# Editing a minibinder against a putative tellurite resistance protein

The surface covered by the binder is a mostly helical patch of a putative tellurite resistance protein from Caudoviricetes, where nonpolar side chains lie among charged ones. The binder is a helical protein of 64 residues. All structures are predictions, and every change in binding comes from a model's assessment of them, not from measurement.

Target sequence, possibly one domain of the protein: MFNLFKKKARNAAAEVKKFERKDLMEATVGIAVLIMWADGNAEDSERDKIAKVLANNPALAAFGPEVQSTFNRFDSLCKESGFMLAKVSIMREIQDVKGDPREMEDVLVTGLTVALADGELEEPEEKILRQVATAFGLRIDDYL

Starting binder: MSLEEQVDIAVRFAQMAGLDVSPEILEEIREFAKENGANLKKFPKFLKKLKKVQKELDKEEEEQ

Predicted structure:
Amino acid sequence: MFNLFKKKARNAAAEVKKFERKDLMEATVGIAVLIMWADGNAEDSERDKIAKVLANNPALAAFGPEVQSTFNRFDSLCKESGFMLAKVSIMREIQDVKGDPREMEDVLVTGLTVALADGELEEPEEKILRQVATAFGLRIDDYL
Amino acid sequence: MSLEEQVDIAVRFAQMAGLDVSPEILEEIREFAKENGANLKKFPKFLKKLKKVQKELDKEEEEQ
């Protein structure tokens, strides 16, 4: 019938995740939360979609419940402090991965995945993605 | 950006969207990357195609 498994070509890429860092997890969750709140609202259906994206992110596989608690912390910050103030704090967390090209790309691709989940990239989401890409020294247009 | 890097990005996107990247799915992703590079704006429509491919693979397995 078929053989679904390819092992040889993937082994080198899989080793990158061996030493997962809390900074990467927080930056990844952070960009997802900023995208979720980009238009000033966060619906429960959006929370569920983002939880699935984060749960499926191989870079976060080692963290277990800490992913959810970090998500909840950032979500509450947006809700309680307002998006603009929360964004300042969360952008600092995102920038903690600066200097690691693989981690910066992982964070940016996660944000793009969240933003594109429903098809169209909305203007407030694109603005956040461009701000993150600029902070990382990356060109968002290389991914769009 | 090399084709291999473009494929890697598309694979990561597919995994986050909930797909298991089988050899058949990887072949589809590689073809996508050759045509589109890392252009992730086109990926949501491509995901619909991949989910159909996965469905057909699952169906064929059951019929064996």

Initially, the binder's first helix lays Ile9, Phe13 and Met16 across a surface that includes the target's Val109, Thr113 and Leu116. Binder residues 39 to 41 meet the target's terminal Tyr143 and Leu144. Each step edits the best design so far.

## Phenylalanine in place of Arg12, aspartate in place of Asn39

With phenylalanine in place of Arg12 and aspartate in place of Asn39, the design ranks lower. Arg12 forms salt bridges with the target's Glu105 and Asp106, while Asn39, in a loop, hydrogen-bonds to the backbone of Leu144. The variant cannot be placed reliably on the target, and either edit could be responsible.

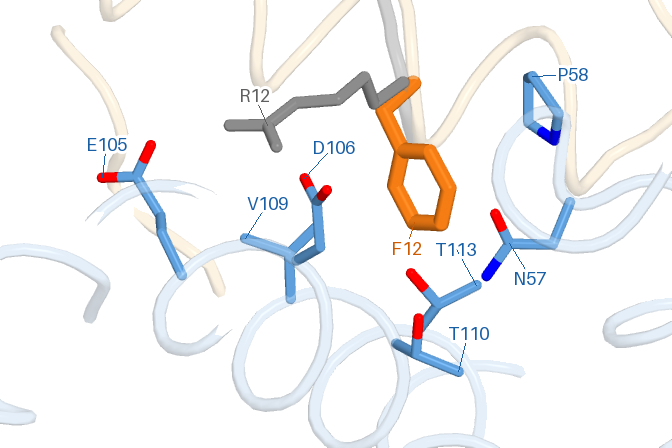
Phenylalanine in place of Arg12, overlaid on the earlier pose near Glu105 and Asp106, with the old side chain gray, the new orange and target residues blue. Each close-up shows one of several predicted models, with close polar atoms joined by dashes; the description keeps to bonds found in a majority of the models.

## Phenylalanine in place of Glu24

Phenylalanine in place of Glu24 leaves the ranking about level. Neither side chain at this second-helix position keeps a lasting contact with the target, and the edit is dropped.

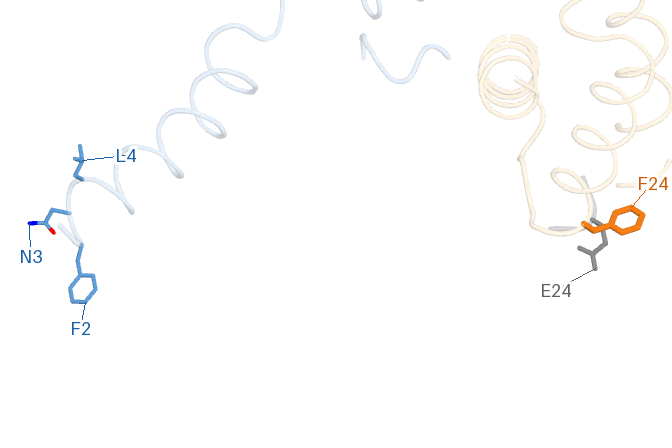
Phenylalanine in place of Glu24, with the target's Phe2, Asn3 and Leu4.

## Valine in place of Glu61

Valine in place of Glu61 is predicted to be tolerated, without gain. This third-helix position engages the target with neither residue. Elsewhere, Asn39 loses its hydrogen bond at no evident cost. The starting design stays.

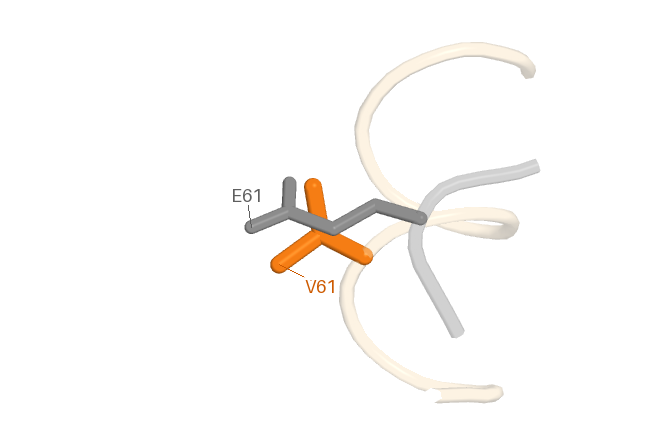
Valine in place of Glu61, the old binder overlaid on the new pose, with no target residue nearby.

## Tyrosine in place of Arg12, lysine in place of Glu61

Combining tyrosine in place of Arg12 with lysine in place of Glu61 is predicted to be damaging. No dependable pose emerges. Since Glu61 has no stable target contact, suspicion falls on the loss of arginine's salt bridges.

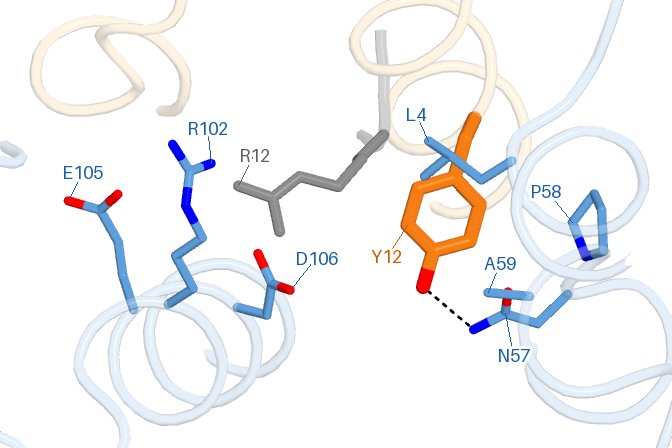
Tyrosine in place of Arg12, with the target's Arg102, Glu105 and Asp106.

## Leucine in place of Ile9, asparagine in place of Gln64

The design with leucine in place of Ile9 and asparagine in place of Gln64 is inferior by the score, and its pose is uncertain. Ile9 rests against the target's Glu105, Val109 and Tyr143, whereas the terminal Gln64 holds no contact. Isoleucine's branching may fit better here, although the edits are not separated.

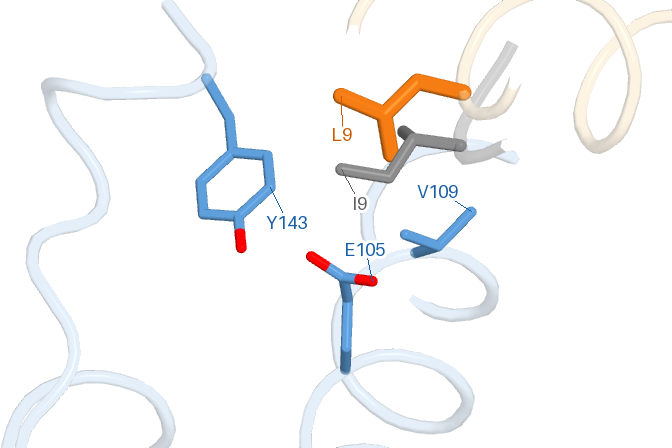
Leucine in place of Ile9, with the target's Glu105, Val109 and Tyr143.

## Tyrosine in place of Arg12

Tyrosine in place of Arg12, on its own, ranks lower. This edit is thus enough to unsettle the pose. All the aromatic replacements here remove a positive charge facing the target's Glu105 and Asp106, which suggests that this pairing outweighs any repulsion from the target's nearby Arg102.

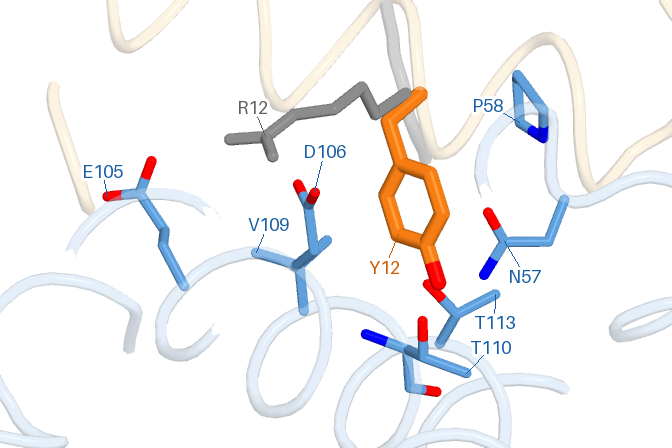
Tyrosine in place of Arg12, overlaid on the earlier pose near the target's Glu105 and Asp106.

## Lysine in place of Glu60

With lysine in place of Glu60, the ranking hardly moves. The charge reversal falls on a third-helix position with no sustained target contact, and is not kept.

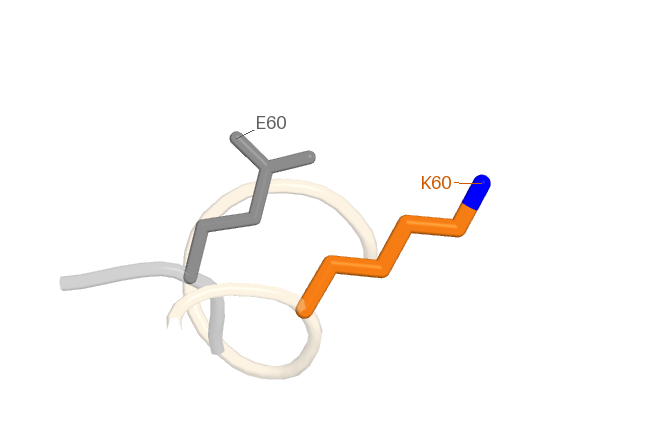
Lysine in place of Glu60, the old binder overlaid on the new pose, with no target residue in range.

## Aspartate in place of Glu60, valine in place of Glu61

Aspartate in place of Glu60 together with valine in place of Glu61 is predicted to be neutral. Neither position settles against the target before or after, so the starting design remains the best so far.

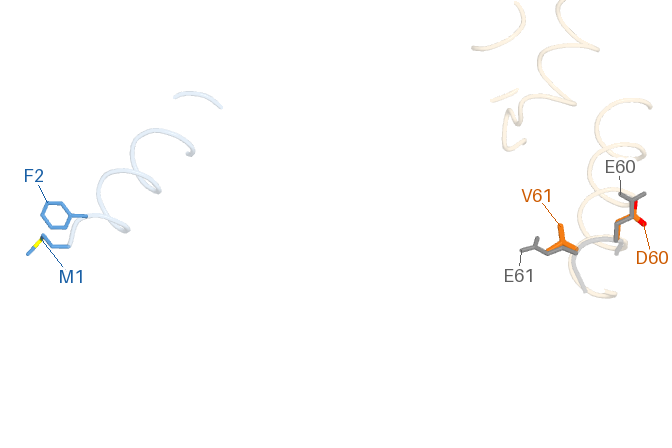
Aspartate in place of Glu60 and valine in place of Glu61, with the target's Met1 and Phe2.

## Leucine in place of Ala38

With leucine in place of Ala38, the modelled interface improves greatly. Alanine in this loop only grazes the target's Asp142 and Tyr143, whereas leucine lies against Tyr143, probably burying more of its ring. Binder Leu40 also gains contact with Tyr143, and Phe13 with Leu112, while Asn39 lets go of Leu144. The edit is carried forward.

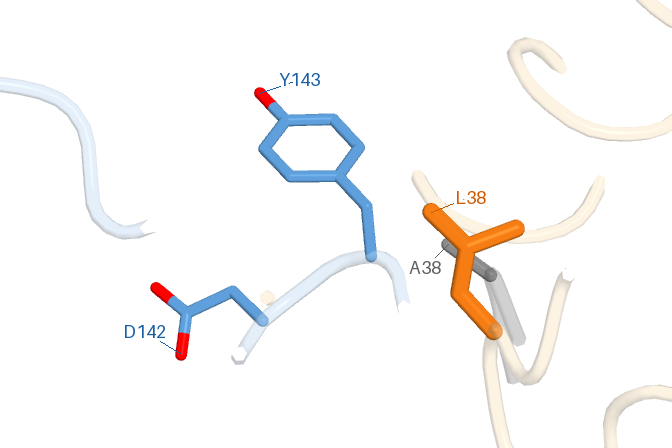
Leucine in place of Ala38, with the target's Asp142 and Tyr143.

## Leucine in place of Phe13

Leucine in place of Phe13 ranks far lower. The ring spans the target's Leu112, Thr113, Leu116 and Ala117. Leucine keeps the first two and adds Val109, but the lost reach plausibly costs more in this design, even though binder Pro44 now meets Gly119. Phe13 stays.

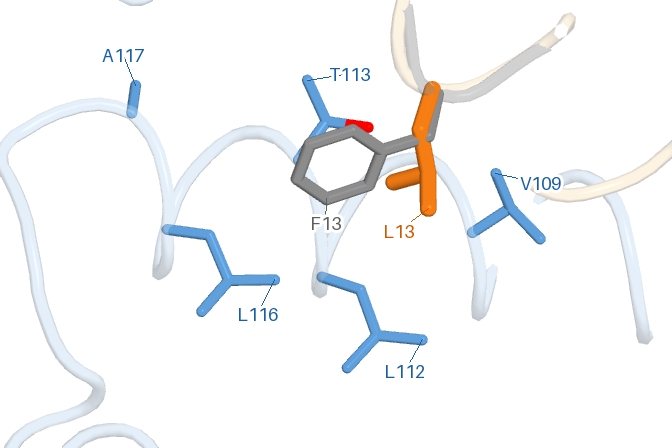
Leucine in place of Phe13, with the target's Val109, Leu112, Thr113, Leu116 and Ala117.

## Isoleucine in place of Ala10

Isoleucine in place of Ala10 is predicted to be advantageous and is retained. Neither residue at this first-helix position holds the target, and binder Met1 loses its contact with Tyr143. The contacts do not explain the gain; firmer packing within the binder is one possibility.

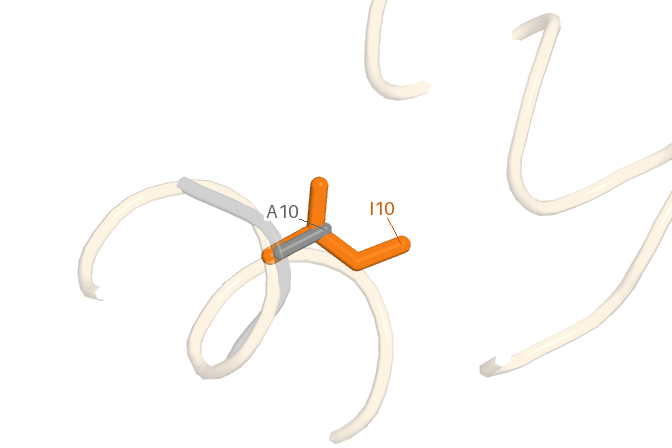
Isoleucine in place of Ala10, with no target residue close enough to draw.

## Leucine in place of Phe13, arginine in place of Lys41

Leucine in place of Phe13, paired with arginine in place of Lys41, is superior by the score, and both are carried forward. Leu13 gives up the ring's contacts and touches only the target's Val109. In the third helix, Arg41 preserves lysine's contact with Leu144 and adds a salt bridge to Glu126, despite the target's Arg130 nearby. Binder Arg12, Pro44 and Leu47 gain Val109, Gly119 and Ala117 respectively, while Leu40 leaves Leu112.

The new salt bridge may offset the smaller side chain at position 13. However, Ile10 is also present now, and arginine is not tested alone, so the credit cannot be assigned.

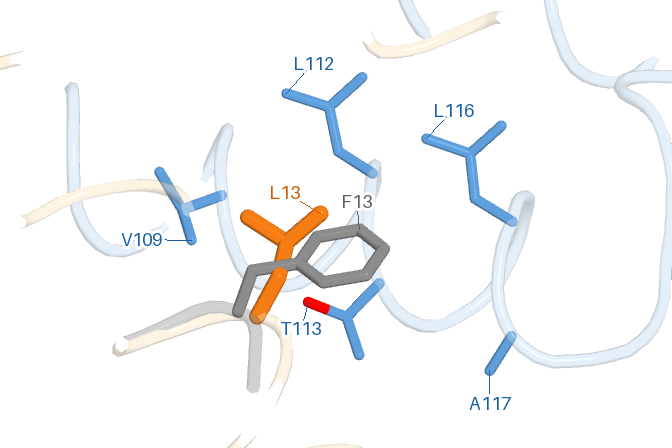
Leucine in place of Phe13, shown among the target's Val109, Leu112, Thr113, Leu116 and Ala117.

## Serine in place of Leu38

The modelled interface deteriorates sharply with serine in place of Leu38. Serine hydrogen-bonds to the backbone of the target's Asp142 but gives up the packing against Tyr143, apparently a poor exchange. Leucine stays.

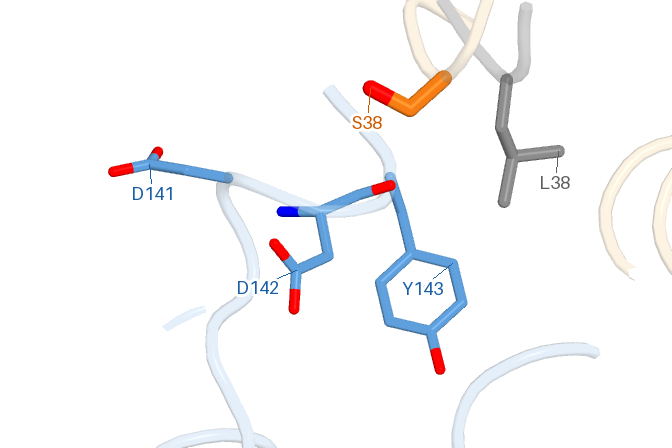
Serine in place of Leu38, with the target's Asp141, Asp142 and Tyr143.

## Leucine in place of Arg41

Leucine in place of Arg41 makes the design much less likely to bind, by the model. It touches the target's Leu121 and Leu144 but cannot pair with Glu126. Charge pairing seems to matter more here than added nonpolar contact, and arginine is kept.

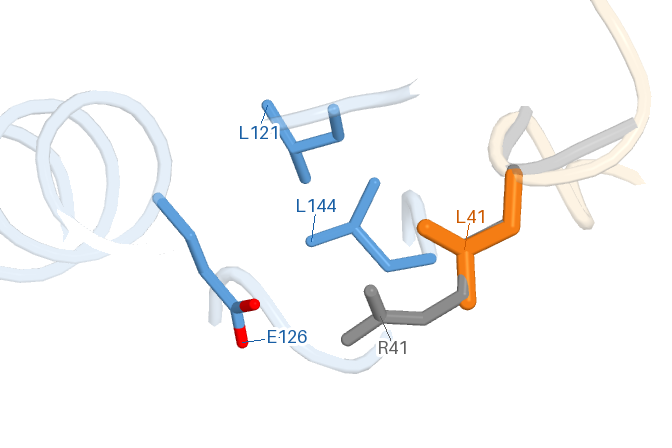
Leucine in place of Arg41, with the target's Leu121, Glu126 and Leu144.

## Tyrosine in place of Leu38

Tyrosine in place of Leu38 ranks lower and is discarded. The ring settles against the target's Asp142 instead of Tyr143, and new contacts from binder Met1 to Tyr143 and Phe43 to Leu116 do not compensate. Like alanine and serine, tyrosine lacks the close fit to Tyr143 that appears to favor leucine.

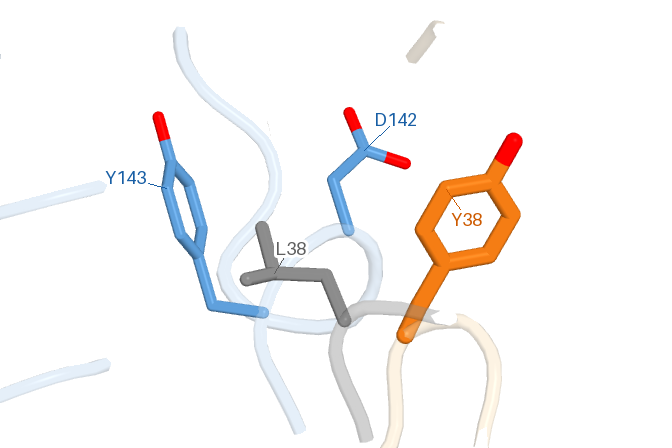
Tyrosine in place of Leu38, with the target's Asp142 and Tyr143.

## Lysine in place of Ala17

Lysine in place of Ala17 is predicted to be damaging. This first-helix alanine just brushes the target's Asn56, Thr113 and Ala117. Lysine presses against Thr113 and hydrogen-bonds to its backbone, but binder Leu47 loses Ala117, perhaps through crowding. Alanine stays.

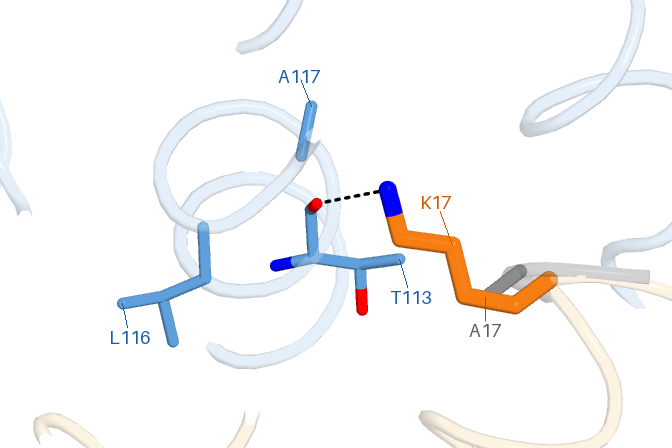
Lysine in place of Ala17, with the target's Thr113, Leu116 and Ala117.

## What the target asks of a binder

The best design overall carries Ile10, Leu13, Leu38 and Arg41. It ranks far higher than the start, and its interface is predicted with confidence.

Final binder: MSLEEQVDIIVRLAQMAGLDVSPEILEEIREFAKENGLNLRKFPKFLKKLKKVQKELDKEEEEQ

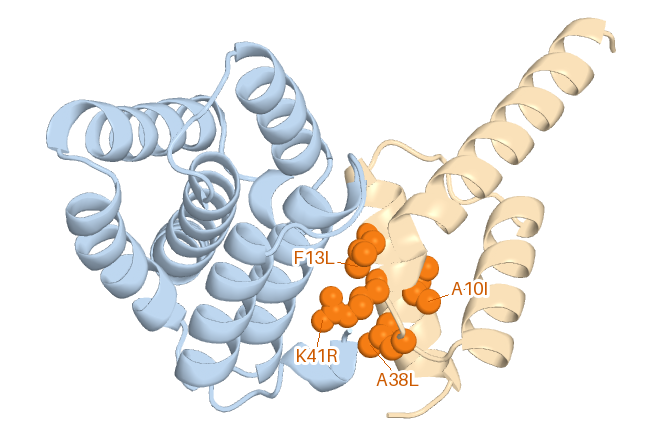
The final complex, target pale blue and binder pale orange, with side chains that differ from the start as orange spheres.

The predictions favor a nonpolar contact surface flanked by two binder arginines, Arg12 facing the target's Glu105 and Asp106, and Arg41 facing Glu126. The target's Tyr143 is best covered by leucine at position 38, alongside Ile9 and Leu40, whose backbone also hydrogen-bonds to it. Binder Met16, Pro44 and Leu47, never edited, supply further packing around the target's Val109, Thr113, Leu116 and Ala117. Isoleucine is preferred to alanine at position 10, for reasons the contacts leave open.

The model disfavors aromatic rings at binder position 12, leucine at 41, serine or tyrosine at 38 and lysine at 17. Leucine at 13 is favored only in the company of Ile10 and Arg41, and is costly without them. Edits confined to positions 24, 60 and 61 offer no predicted gain.